Client: The target is a NIPSNAP family protein from Micrococcales, possibly just one domain of it.

Target sequence: MTFELRTYRSTPGRIDSLLARFRDHTDAIFATHGMVSLGYWVSDSDADTLIYVLRHDGDPALNWAAFQADPAWQAAKATSIEGGEIVADIQSIMMSPTDFSRAM

Starting nanobody, numbered sequentially: EVQLVESGGGLVQAGGSLRLSCAASGSISNSNTMRWYRQAPGKQRELVASIKRGGRTDYVDSVKGRFTISRDNAENTLYLQMNSLKPEDTAVYYCWDDGSRTEDGYYWGQGTQVTVSS

Predicted complex (target, then binder):
């Protein structure tokens, strides 16, 4: 298993749109592609920053490719950006568990 | 954004060699991990080889000892030297760069076809 820390900076003023897309669409679609979220957080020091952790069952590059090609995701993304982009920046850190982590 | 362009594929007889190249339009010096994947007809895309910034490499068992991955950060290029080619190596080969992330995936190149005749 491989873990991925994702940090999204929303377009200013669009954090609620970003959160809604995750709540209503993205999280469920992830689960169909071997991508299981462990939690979603908004930064207390920057309200436009969403942070989440994914567990990948299999190769993350291939999981993301399948997710990107999913028509349900493509539709959700297209709808969310009709008024302009909602994501300004992303960062990703791939992570391996230590032997003292709780079971995931 | 980084664009990736694979080249060097072609038709070769079993036992032959090919060297694949992947040219990046941006700097790869900050990329932590680069990889080659391949997709044979009727099969899913699979990992072939990986190289990290520090030079550590990893290979799937079916290509160990025959394939060598390398990177040239000054030329923004990833390579795959393929020796002792087998018909089972026939596939479209894709390079991948962990620095080419988007909100919903990675950029992929168009791939280069490798065909190994028996």
């Amino acid at each position: 298993m491989t873990f991925e820390l994702r940090t999204y900076r929303s377009t200013p003023g669009r954090i609620d749109s970003l959160l809604a897309r995750f709540r209503d669409h993205t999280d469920a679609i992830f689960a169909t592609h071997g991508m299981v979220s462990l939690g979603y957080w908004v930064s207390d020091s920057d309200a436009d920053t969403l942070i989440y952790v994914l567990r990948h069952d299999g190769d993350p590059a291939l999981n993301w490719a399948a997710f990107q090609a999913d028509p349900a995701w493509q539709a959700a993304k297209a709808t969310s950006i009709e008024g302009g982009e909602i994501v300004a920046d992303i960062q990703s850190i791939m992570m391996s568990p230590t032997d003292f982590s709780r079971a995931m | 954004e980084v664009q990736l362009v694979e080249s060097g594929g072609g038709l070769v007889q079993a036992g032959g060699s090919l060297r694949l190249s992947c040219a990046a339009s941006g700097s790869i010096s900050n990329s932590n991990t680069m990889r080659w994947y391949r997709q044979a007809p009727g099969k899913q895309r699979e990992l072939v080889a990986s190289i990290k910034r520090g030079g550590r490499t990893d290979y799937v068992d079916s290509v160990k000892g025959r394939f060598t991955i390398s990177r040239d950060n000054a030329e923004n290029t990833l390579y795959l030297q393929m020796n002792s080619l087998k018909p089972e190596d026939t596939a479209v080969y894709y390079c991948w760069d962990d620095g080419s992330r988007t909100e919903d995936g990675y950029y992929w190149g168009q791939g280069t076809q490798v065909t190994v005749s028996s």

What is the site like?

Consultant: It spans helices, strands and loops. The nanobody's CDR3 reaches target strand residues R6 and Y8 and helix residues R21, W73 and K77, while its framework rests against target D59, A61 and L62. All structures and binding changes here are computed by a model, not measured.

Client: What does D to E at position 98, in CDR3, do?

Consultant: It is predicted to boost binding and becomes the parent, our running best. Binder D98 has no lasting contact, whereas the longer glutamate just reaches target M94. The backbone hydrogen bond to target R6 from binder E103 gives way to one from G105, so loop adjustment may contribute.

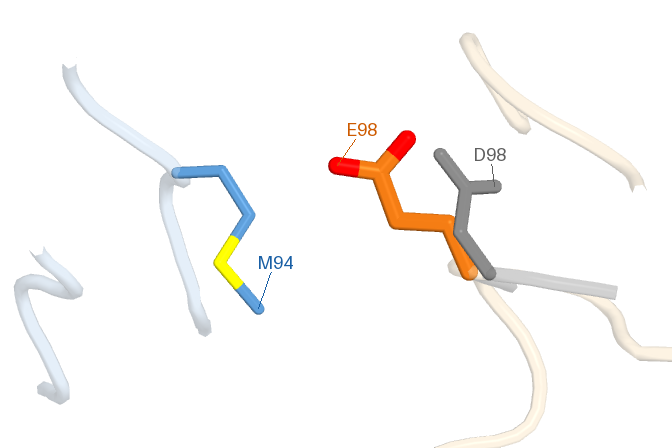
D to E at binder position 98 near target M94, with the old side chain gray, the new orange and target residues blue. These views use one predicted model apiece and draw its polar contacts as dashes; the text follows the consensus of the predictions, so the two can differ.

Client: R to N at position 35 in CDR1, with D to E at position 58 in CDR2?

Consultant: The pair ranks better and is carried forward. Position 35 gives up its salt bridge to target D59, and position 58 stays uninvolved. Binder Y106 leaves target A61, gaining a hydrogen bond to E4 and packing against M94. That may explain the gain, but neither substitution is isolated.

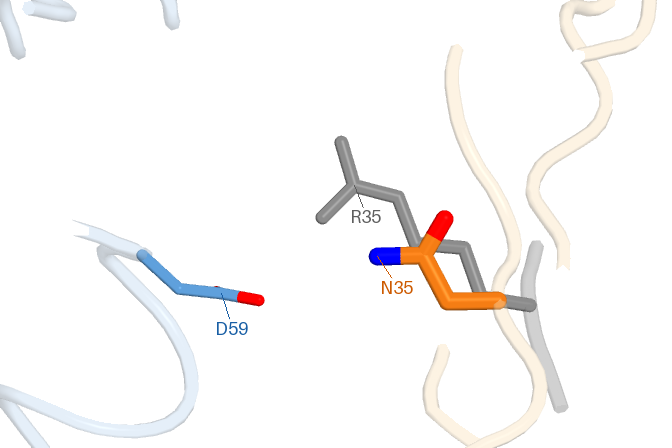
R to N at binder position 35, with target D59.

Client: R to N at position 101, with Y to R at position 106?

Consultant: This ranks far worse, with no reliable placement. In the parent, R101 lies along target I90, Q91 and S92, bonding to the I90 backbone. Binder Y106 hydrogen-bonds to target E4 and S92 and packs against W64 and M94. Shortening one side chain and removing the other's ring could each hurt.

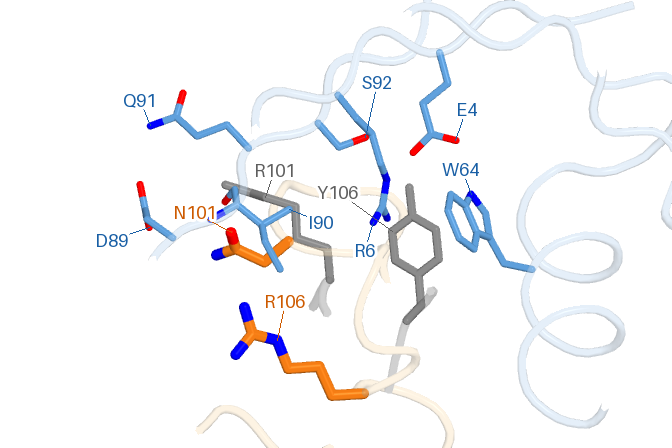
The substitutions at binder positions 101 and 106, overlaid on the parent's pose near target E4, W64 and I90.

Client: E to L at position 98, T to Y at position 102 and G to W at position 105?

Consultant: Together they are predicted to diminish binding sharply. Binder L98 packs against target A61 and M94, but the pose shifts, and positions 102 and 105 lose their backbone bonds to target R6. The new rings only graze target I90 and Q68, and may be too bulky here.

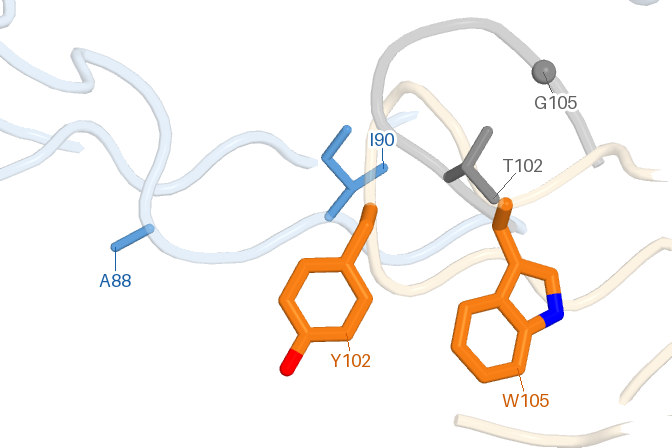
T to Y at binder position 102 and G to W at position 105, in the new pose near target A88 and I90.

Client: R to Y at position 101 alone?

Consultant: It ranks far worse, and the model cannot place it confidently. In this parent, the flexible arginine's packing and bond to target I90 may help seat the loop.

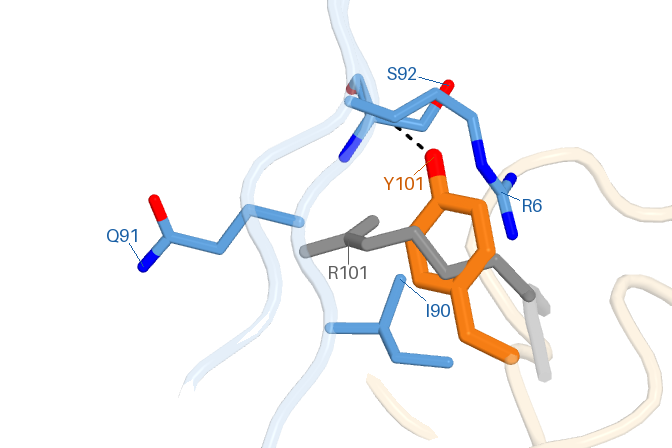
R to Y at binder position 101, with target I90, Q91 and S92.

Client: R to K at position 101, D to E at position 104 and Y to L at position 106?

Consultant: Predicted binding diminishes greatly, leaving no dependable pose. The parent's D104 hydrogen-bonds to target Q68 and W73 and forms a salt bridge with K77. Charges are preserved, so shape may matter, but the three effects cannot be separated.

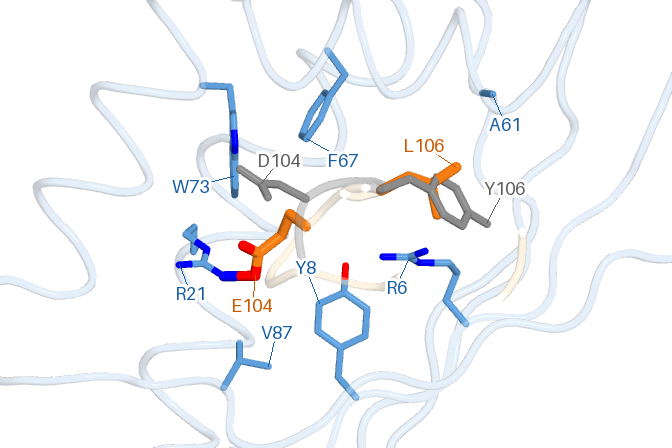
D to E at binder position 104 and Y to L at position 106, near target A61, F67 and W73.

Client: E to V at position 103?

Consultant: That ranks far worse. Valine retains the backbone bond to target Y8 and packing against V87 and I90, but loses the salt bridges to R21 and K77. Those apparently outweigh any repulsion between the glutamate and nearby target E85.

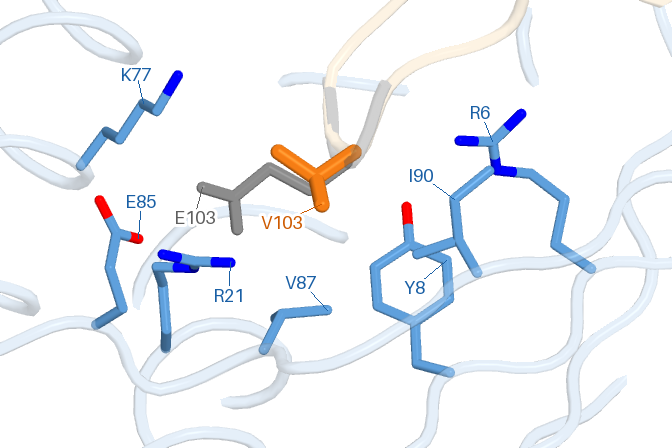
E to V at binder position 103, with target R21, K77 and E85.

Client: D to G at position 104?

Consultant: A large drop in binding is predicted. Glycine merely brushes target W64, F67, Q68 and W73. Without the carboxylate, the hydrogen bonds and the bridge to target K77 disappear, suggesting that aspartate anchors the loop.

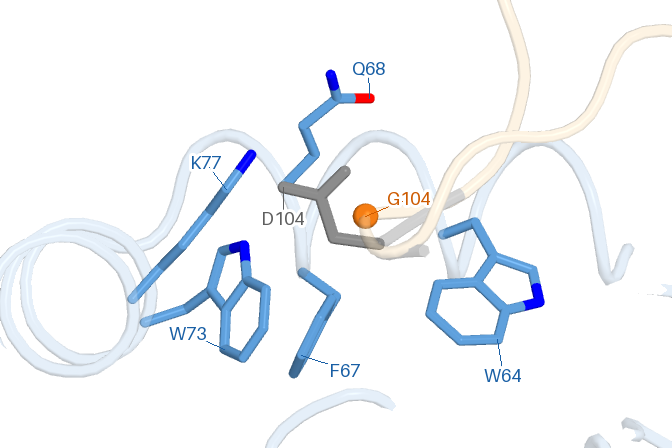
D to G at binder position 104, with target Q68, W73 and K77.

Client: T to N at position 33 in CDR1, with R to Y at position 101?

Consultant: The combination ranks far worse, its placement uncertain. Binder T33 has no stable contact, and changing it does not rescue the tyrosine.

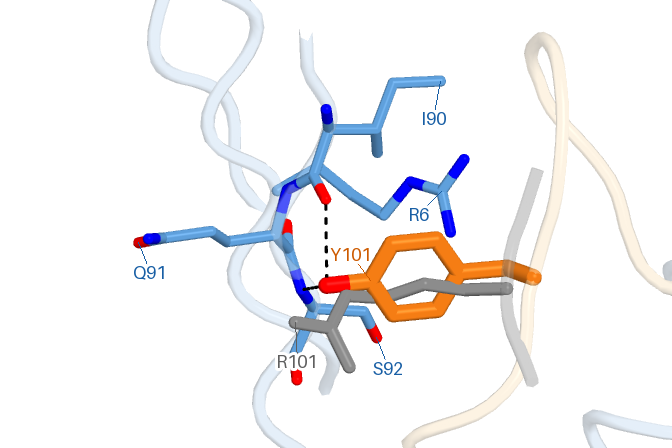
R to Y at binder position 101, beside target R6, I90 and S92.

Client: Y to W at position 106?

Consultant: It is predicted to diminish binding substantially. Tryptophan still meets target W64, but lies against P60 and A61 instead of M94. The hydrogen bonds to target E4 and S92 vanish, so extra ring area seems a poor trade.

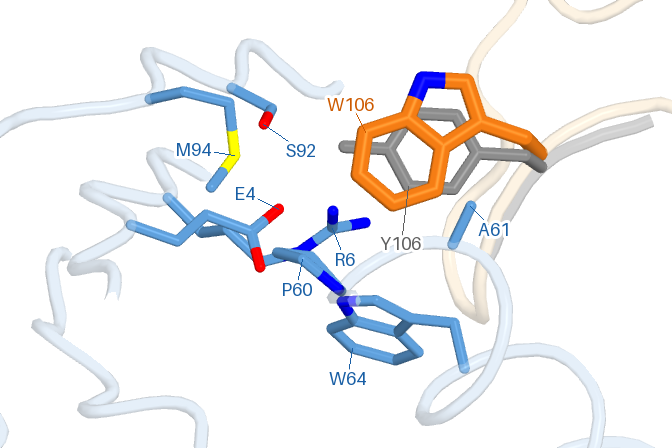
Y to W at binder position 106, with target E4, A61, W64 and M94.

Client: R to I at position 101, T to H at position 102 and Y to F at position 106?

Consultant: This ranks worse. Packing persists, as does position 102's backbone bond to target R6. However, binder I101 lacks the bond to target I90, and F106 has no hydroxyl for target E4 and S92. Those polar losses plausibly contribute.

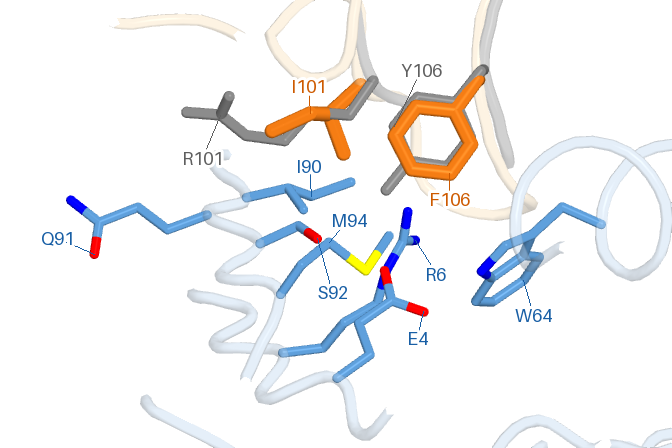
R to I at binder position 101 and Y to F at position 106, with target E4, I90 and S92.

Client: G to D at position 55 in CDR2, R to Y at position 101 and T to I at position 102?

Consultant: The trio is predicted to boost binding and becomes the parent. Binder Y101 packs along target I90, Q91 and S92 without arginine's hydrogen bond, I102 keeps the backbone bond to target R6, and D55 makes no regular contact. The contacts do not explain the gain. Since tyrosine alone ranks far worse, it appears to depend on one or both companions.

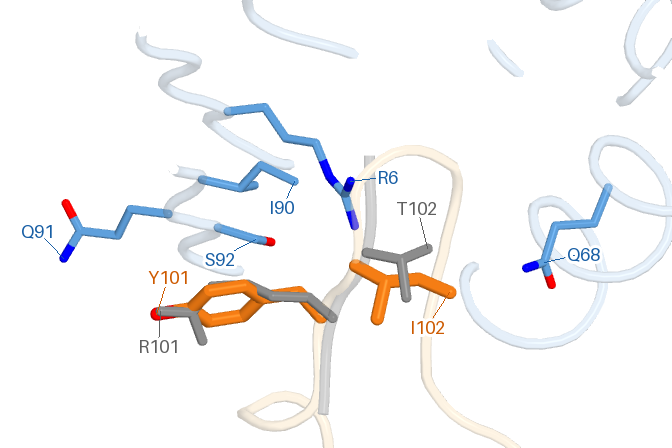
R to Y at binder position 101 and T to I at position 102, with target R6, I90 and S92.

Client: Y to F at position 101, with G to T at position 105?

Consultant: They rank far worse, yielding no trustworthy pose. The parent's Y101 shows only packing, while G105 bonds to target R6 through its backbone. Threonine might crowd that approach, though the missing tyrosine hydroxyl could also matter.

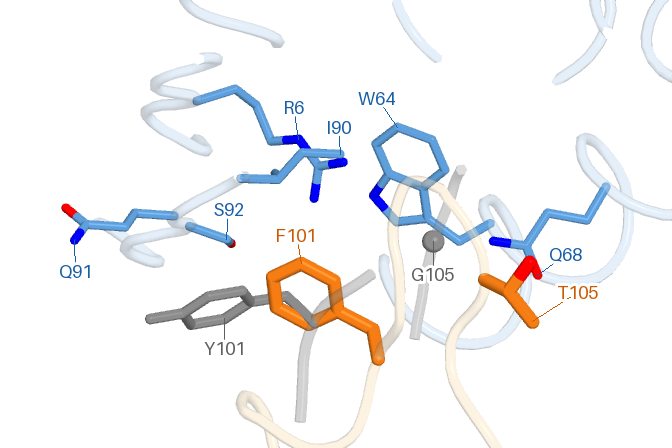
Y to F at binder position 101 and G to T at position 105, with target R6, Q68 and I90.

Client: I to S at position 102?

Consultant: Predicted binding diminishes steeply, and placement becomes unreliable. Serine could in principle make the same backbone bond to target R6, so isoleucine's branched, hydrophobic side chain may support the loop when position 101 is tyrosine.

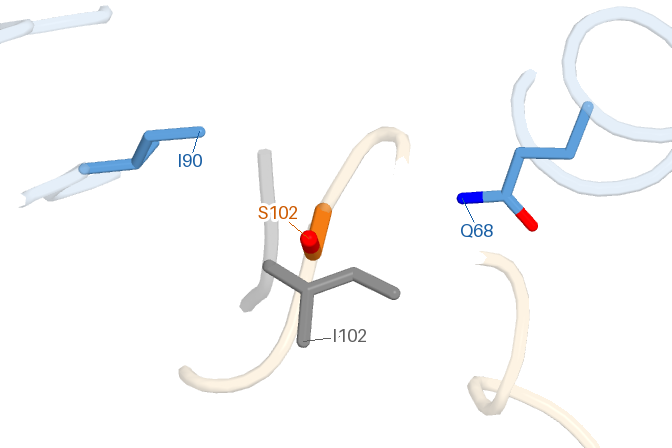
I to S at binder position 102, with target Q68 and I90.

Client: D to V at position 104?

Consultant: It ranks far worse, with no convincing pose. Valine is similar in size to aspartate, but cannot replace its polar bonds to target Q68, W73 and K77.

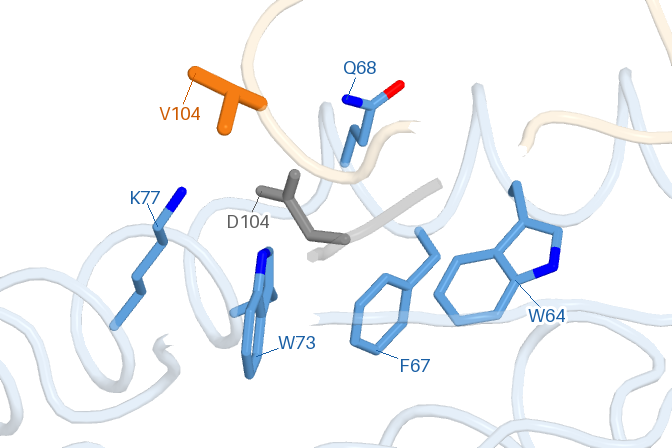
D to V at binder position 104, overlaid on the parent's pose near target Q68, W73 and K77.

Client: E to F at position 103, with D to V at position 104?

Consultant: These are predicted to diminish binding greatly, again without a credible pose. Both carboxylates facing target K77 are gone, including the one bridging R21. Valine alone already unsettles the prediction, so phenylalanine's share is unknown.

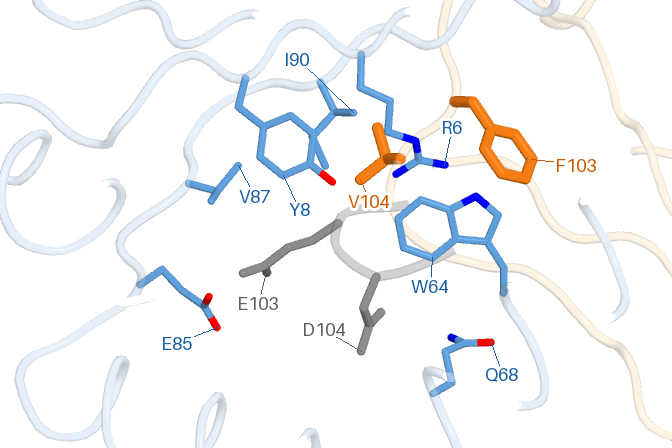
E to F at binder position 103 and D to V at position 104, overlaid on the parent's pose near target Y8, Q68 and V87.

Client: Which design is best overall?

Consultant: The parent carrying N35, D55, E58, E98, Y101 and I102. It ranks far better than the start and has a confidently predicted interface.

Final sequence: EVQLVESGGGLVQAGGSLRLSCAASGSISNSNTMNWYRQAPGKQRELVASIKRGDRTEYVDSVKGRFTISRDNAENTLYLQMNSLKPEDTAVYYCWDEGSYIEDGYYWGQGTQVTVSS

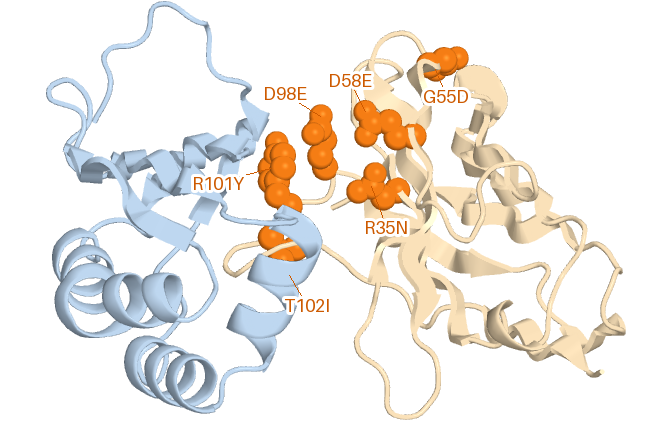
The final complex, with the target pale blue, the binder pale orange and side chains differing from the start as orange spheres.

Client: What does this target want from a binder?

Consultant: The predictions favor a CDR3 with two acids: E103 for target R21 and K77, and D104 for target Q68, W73 and K77. They favor tyrosine at 106, combining packing against target W64 and M94 with hydrogen bonds to E4 and S92, and glutamate at 98 reaching M94.

Along the target's I90 strand, binder Y101 is favored in the company of I102 and D55. Binder positions 102, 103 and 105 supply backbone bonds to target R6 and Y8, with glycine the safest choice at 105. Framework Y37, R45, W96 and W108, never varied, cover the patch around target A61 and L62.

The predictions argue against removing either acid, putting tryptophan at 106 or serine at 102, and introducing tyrosine at 101 on its own.